# Mutating a minibinder against a bacterial SRPBCC protein

The surface covered by our binder belonged to a bacterial SRPBCC family protein, and was built from strands, proline-rich loops and a helix. The binder was a small helical protein of 78 residues. Every structure and binding effect here was predicted by computation, and none was measured.

The target sequence: MATIRSHARVHRNADDVWKVIGDPTRIVQWFPGVTAVTVEDNIRTLTLAAGLPVFEEIVTLDNRMRRFQYRITGPLPVKYHLGTMDVIEDGEPGCLLMYSTEISPDPMAFVLDGVISEGIENLARMLNDHTEDER

The starting binder: SASIEIFELLAEIKVYYAELKNGSLSGEEIKAKDAKIRKKLEKIKREFANNKDDFKGINEEQIDEVLEVLDKLYEKAK

Modelled complex:
């Protein structure tokens, strides 16, 4: 079992950021390699660039805490996976994005660390660039 | 990026393994998929050797561990 975590600072209020993160379908806009997404009940299905599906279960979607958790159910060589995204108000006009993953077997953590780090960088860039009025 | 390519290849190998187990592939399809997966594994090894920064802090030992996971999945799929 391995734990990986990435973070990014966004110069927008937490509610605006949560409109993106708290909507499970908007992952297509920021997570690398995702070309399509569908959500039915608590099942999120991602489509990767080669048409390959990834199936996920939404575990937590809490608008008050601003926490989103999901698990990959297949087809990936994981024994355990829990992804967690948190939006934490920072006290400035801004917030901290935390994106962590609990995963096994351990080599899968190296792959996911690269992907979620790239994803959170894309997300932060997208959110910060959209706020041209804060410049 | 190299990390998303590894992620996608892991999924592709798992799908291929399921197809082999359920007998849904012809001999020609198996040959083609084996060749495609092998080519992608070699591409990832070359990309690591040439562009280590694209792997987001993965060192040489860690990439060898990831490649070993890929090799085991590929051999199991055969």
């Amino acid at each position: 079992m391995a734990t990986i975590r990435s973070h990014a600072r966004v110069h927008r209020n937490a509610d605006d950021v949560w409109k993106v993160i708290g909507d499970p379908t908007r992952i297509v806009q920021w997570f690398p390699g995702v070309t399509a997404v569908t959500v039915e009940d608590n099942i999120r299905t991602l489509t990767l660039a080669a048409g390959l599906p990834v199936f996920e279960e939404i575990v937590t979607l809490d608008n008050r805490m601003r926490r989103f958790q999901y698990r990959i159910t297949g087809p990936l060589p994981v024994k355990y996976h829990l992804g967690t995204m948190d939006v934490i108000e920072d006290g400035e006009p801004g917030c901290l994005l935390m994106y962590s993953t609990e995963i096994s077997p351990d080599p899968m953590a190296f792959v996911l660390d690269g992907v979620i780090s790239e994803g959170i960088e894309n997300l932060a860039r997208m959110l910060n660039d959209h706020t041209e009025d804060e410049r | 990026s190299a990390s998303i390519e590894i992620f996608e290849l892991l999924a592709e190998i798992k799908v291929y393994y399921a197809e082999l187990k359920n007998g849904s592939l012809s001999g020609e399809e198996i040959k083609a998929k084996d060749a495609k997966i092998r080519k992608k594994l070699e591409k990832i090894k070359r990309e690591f050797a040439n562009n280590k920064d694209d792997f987001k802090g993965i060192n040489e030992e860690q990439i060898d561990e990831v490649l070993e996971v890929l090799d085991k999945l590929y051999e199991k799929a055969k």

Each candidate carried mutations in the binder and was compared with the baseline, the best design up to that point. We began without a reliable model of the complex.

## 1. A11V

A11V brought a large predicted gain in complex formation and entered the baseline. The binder now had a credible pose, with V11, on its first helix, resting against the target's L48, L52, V54 and P75. Valine's extra methyl groups probably filled this greasy patch better than alanine could.

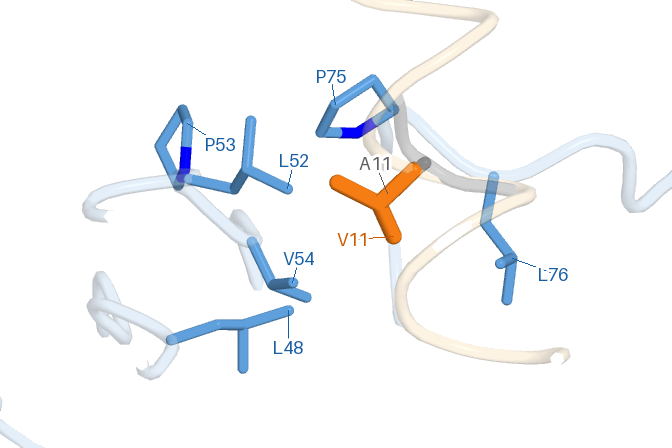
A11V beside target L48, L52, V54 and P75, with the old side chain gray, the new one orange and target residues blue. Here and below, any dashes link polar atoms that lie close in one sampled model; the text counts only contacts that most of the models share.

## 2. K56R

With K56R in place, predicted binding was about the same, so the baseline stayed. This loop lysine had no lasting target contact, whereas arginine reached the target's G114 and formed a salt bridge with E121. Meanwhile, the binder's V11 lost target L52.

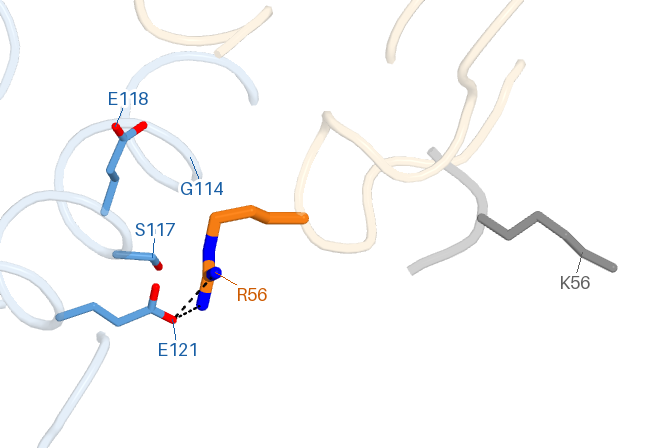
K56R near target G114 and E121, with the old binder laid onto the new pose.

## 3. K56R and L67F

The K56R, L67F variant was predicted to bind better, and we kept both mutations. R56 again met the target's G114 and E121. Since that alone had not helped, the difference pointed to L67F, on the third helix. Neither leucine nor phenylalanine steadily touched the target there, so the contacts left the gain unexplained.

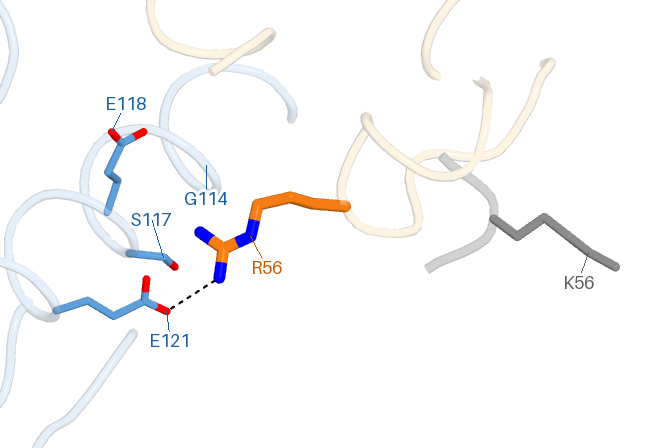
K56R near target G114 and E121, with the old binder superimposed on the new pose.

## 4. L10K, R56K and E65K

L10K, R56K and E65K together caused a large predicted loss, leaving no trustworthy pose. The binder's L10 had nestled among target L76, P77, M108 and V111, and its E65 had lain against P107 and F110. Burying a charge at position 10 was a plausible culprit, though the other mutations may have contributed.

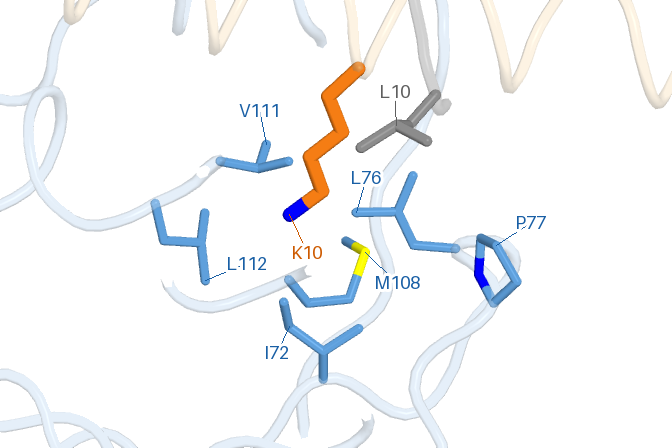
L10K among target L76, P77, M108 and V111.

## 5. K36R and Q62R

With K36R and Q62R, the target was engaged about as well as before in the prediction, and neither was kept. Position 36, on the second helix, made no stable contact either way. Arginine at 62 leaned on the target's F110 as glutamine had, although the binder's E65 lost that ring.

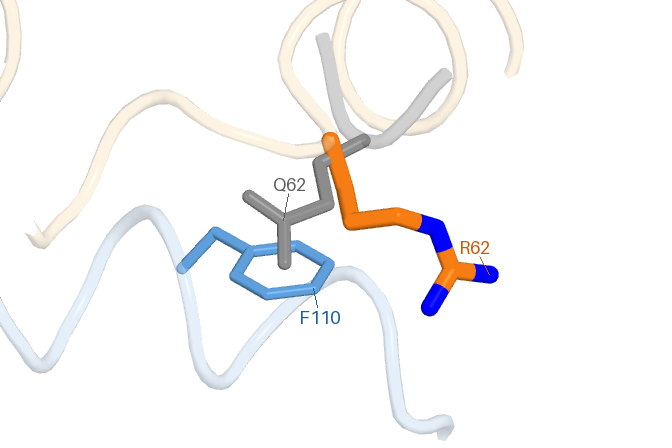
Q62R beside target F110.

## 6. L10Y and R56P

The L10Y, R56P variant was predicted to bind far worse, without a dependable pose. Tyrosine brought bulk and a hydroxyl to leucine's nonpolar site, while proline removed the salt bridge to target E121 and constrained the loop's backbone. Either could have done harm.

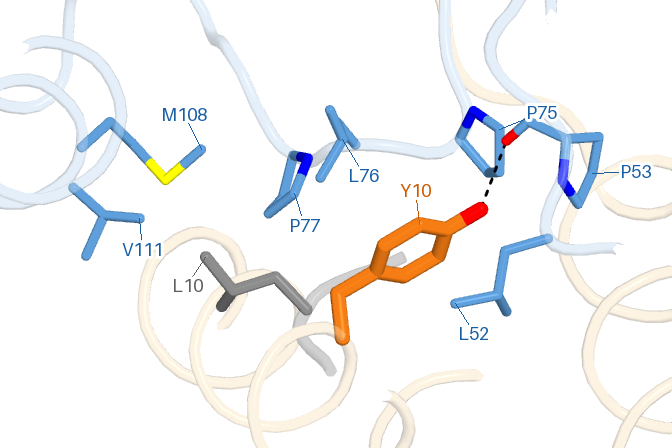
L10Y near target L76, P77, M108 and V111.

## 7. L10F and R56K

L10F with R56K made little difference to predicted complex formation, and the baseline stood. Phenylalanine retained the target's P77 and M108 but gave up L76 and V111, and the binder's I4 shifted from target V115 to E118. A wholly nonpolar ring thus seemed tolerable, even with the salt bridge from position 56 gone.

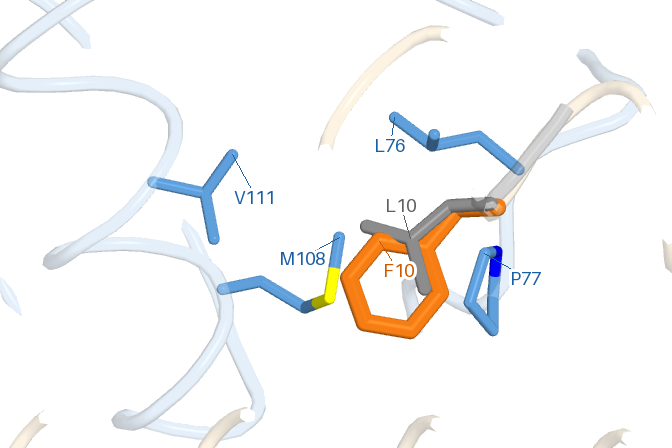
L10F with target L76, P77, M108 and V111.

## 8. F7L and Q62L

With F7L and Q62L, modelled binding was worse than the baseline's. F7, on the first helix, had spanned the target's L48, V54, I72, L76, L112 and V115; leucine reached just L76, V111 and V115. The smaller side chain may have underfilled this hollow, but position 62 also lost target F110, so blame was uncertain.

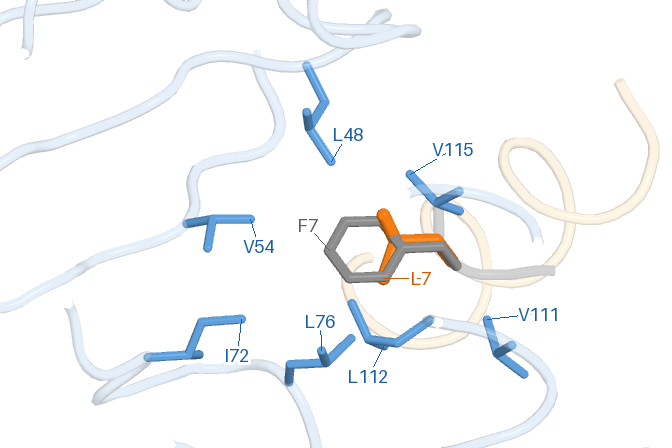
F7L among target L48, V54, I72, L76, L112 and V115.

## 9. S1E and Q62K

The S1E, Q62K variant was predicted to bind worse, and was dropped. The binder's S1 had hydrogen-bonded to target E118. Glutamate kept a bond through its backbone, but placed an acid near an acid, which may have been unfavorable. The binder's residues 62 and 65 both lost target F110, and R56 lost its salt bridge.

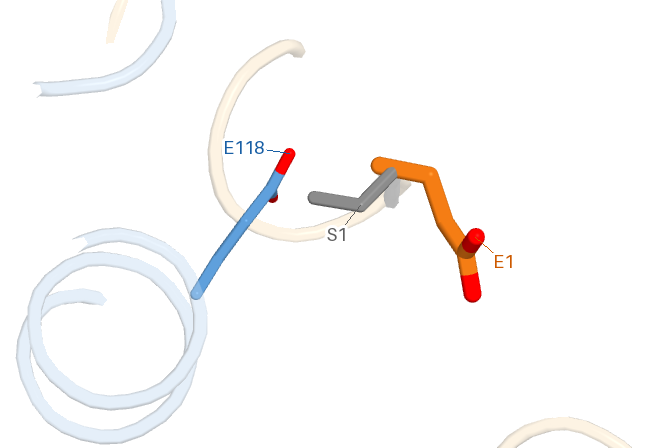
S1E beside target E118.

## 10. L10H, V15Q and R56M

L10H, V15Q and R56M produced a large predicted loss, and no convincing pose remained. The binder's V15 had covered target L52 and P75, so two nonpolar positions on the first helix had turned polar at once. That probably mattered more than the arginine, whose removal had been tolerated in candidate 7.

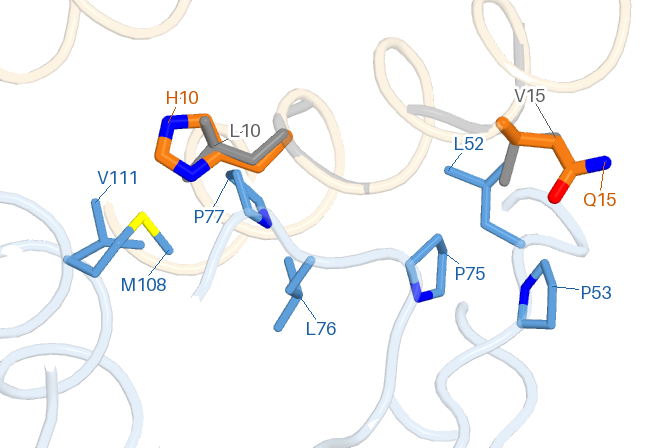
L10H and V15Q near target L52, P75, L76, P77, M108 and V111.

## 11. E8N, R56Y and Q62M

With E8N, R56Y and Q62M, the target was predicted to be held less well. Position 8 only grazed the target's L48 and L52, before and after. Y56 traded the salt bridge for a glancing contact with target D113, M62 lost F110, and the binder's V66 lost P107. A looser grip by the third helix was one possible explanation.

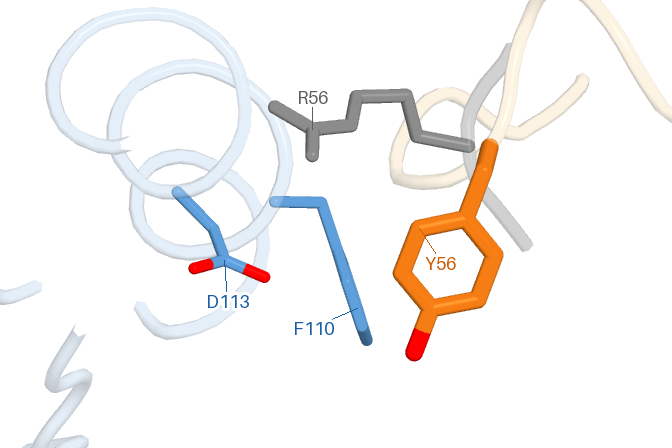
R56Y near target F110 and D113, with the old binder laid onto the new pose.

## 12. K14E and V69F

The K14E, V69F variant was predicted to bind better and became the baseline. Position 14 lay along the target's P75, L76 and P77 with either charge. On the third helix, V69 had touched only target P107, whereas phenylalanine also reached P77, P105 and M108. Aromatic rings sit well against prolines, making V69F the likelier contributor, although it was not tested alone.

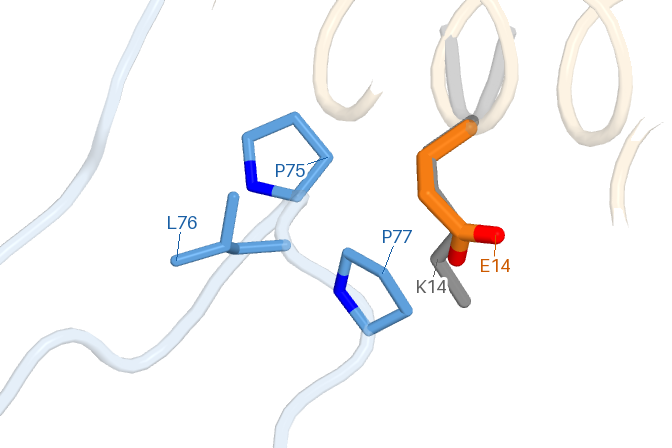
K14E alongside target P75, L76 and P77.

## 13. V66I

V66I left predicted complex formation essentially unchanged and was not kept. Isoleucine preserved the contacts with target F110 and V111 but lost P107. Its extra carbon apparently offered nothing useful.

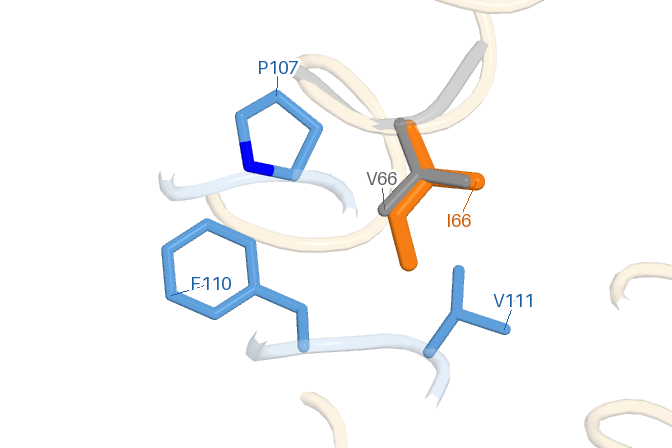
V66I beside target P107, F110 and V111.

## 14. L10Y

With L10Y alone, predicted binding was far worse. In this baseline, leucine touched the target's P77, M108 and V111; tyrosine touched L76 and M108. The binder's F7, V11 and E14 lost target V115, V54 and P75 respectively, suggesting a displaced helix. Because phenylalanine had been tolerated in an earlier background, the hydroxyl was a likelier problem than the ring.

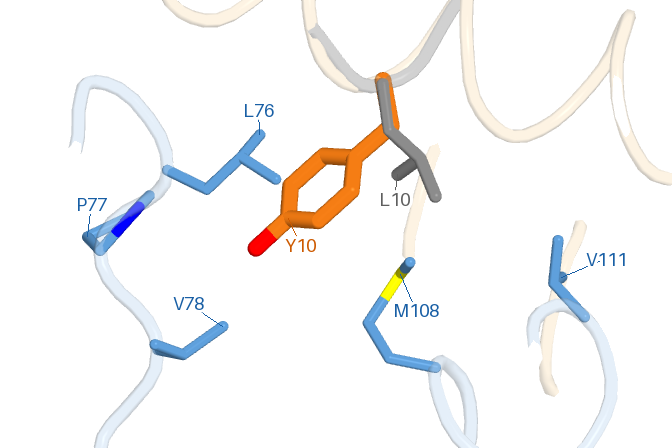
L10Y among target L76, P77, M108 and V111.

## 15. E12R and E14M

The E12R, E14M variant showed no clear predicted gain or loss, so the baseline remained. On the first helix, position 12 let go of the target's L52, while methionine at 14 picked it up and retained P75 through P77. Other contacts came and went, perhaps cancelling out.

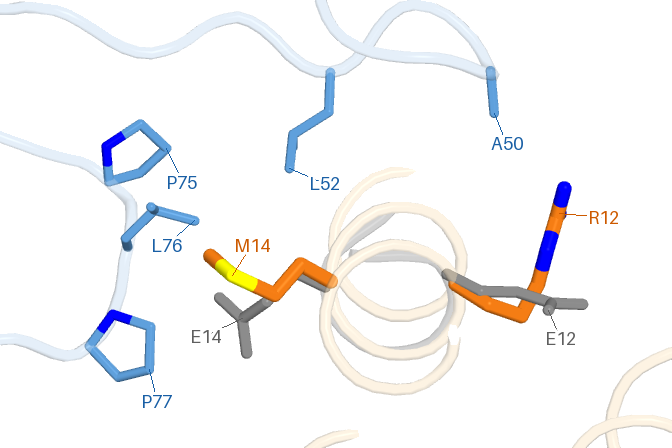
E14M and E12R near target L52, P75, L76 and P77, with the old binder laid onto the new pose.

## 16. E65M

E65M had little effect on predicted complex formation and was set aside. Both side chains rested on the target's F110, suggesting that this contact relied on their carbon atoms more than on charge.

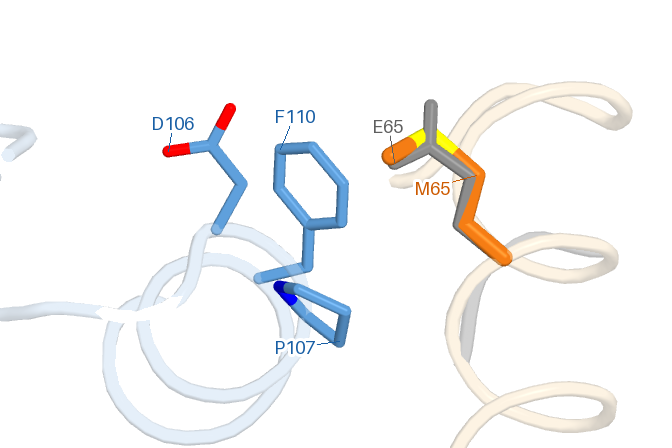
E65M near target D106, P107 and F110.

## 17. I4V, L10I and R56A

With I4V, L10I and R56A, the target was predicted to be engaged better, and all three entered the baseline. V4 kept the contact with target P32. I10 retained the target's P77, M108 and V111 and added L76, which the binder's V11 now touched too. Snugger packing may have explained the gain, though no mutation was isolated. It came despite A56 giving up the salt bridge and the binder's E65 approaching the like-charged target D106.

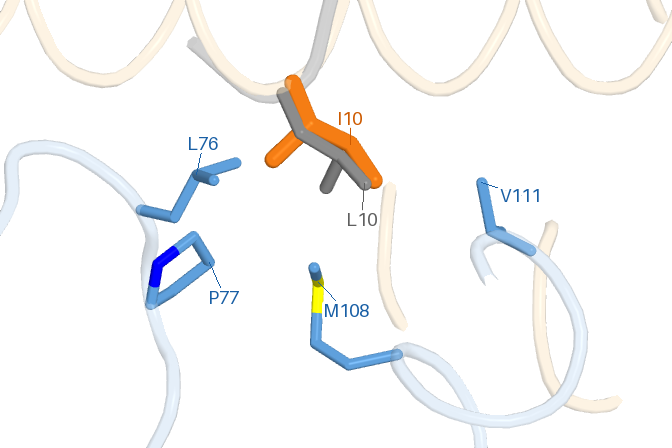
L10I among target L76, P77, M108 and V111.

## 18. S1K, S3V and E14F

The S1K, S3V, E14F variant was predicted to bind far worse. Lysine barely reached target E118, where serine had made a hydrogen bond. Valine at 3 extended serine's contact with target G114 to V111 and V115, and F14 added L76, while the binder's V15 exchanged L52 for P75. The lost bond or crowding at position 3 may have hurt, but the contacts did not clearly explain so large a drop.

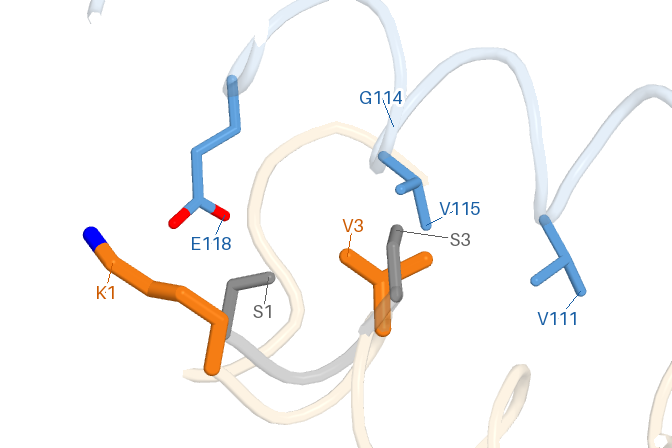
S3V and S1K near target V111, G114, V115 and E118.

## What this target wants from a binder

Candidate 17 was the best overall, with a confidently modelled interface and far better predicted binding than the start. Its net mutations were I4V, L10I, A11V, K14E, K56A, L67F and V69F.

The final binder: SASVEIFELIVEIEVYYAELKNGSLSGEEIKAKDAKIRKKLEKIKREFANNKDDFAGINEEQIDEVFEFLDKLYEKAK

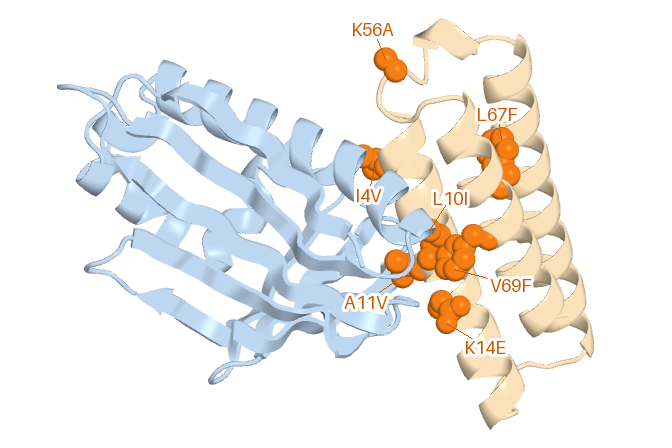
The final complex, with the target pale blue, the binder pale orange and side chains that differ from the start as orange spheres.

The predictions favored a nonpolar face on the binder's first helix: phenylalanine at 7 against target L48, L76, L112 and V115, isoleucine or leucine at 10 against P77, M108 and V111, and valine at 11 against L48, L52 and V54. Beside these, the best design had V15 on target L52, and small serines at 1 and 3 meeting E118 and G114.

On the third helix, they favored phenylalanine at 69 among the target's prolines, valine or isoleucine at 66, and glutamine or arginine at 62 on target F110. F67 appeared to help without a steady contact. Position 14 accepted either charge, 65 accepted methionine, and the salt bridge from 56 was dispensable.

Above all, the predictions argued against polar or charged side chains at position 10. Shrinking F7, replacing S1 and losing the contact from 62 also accompanied poorer predicted binding, though only in combination with other changes.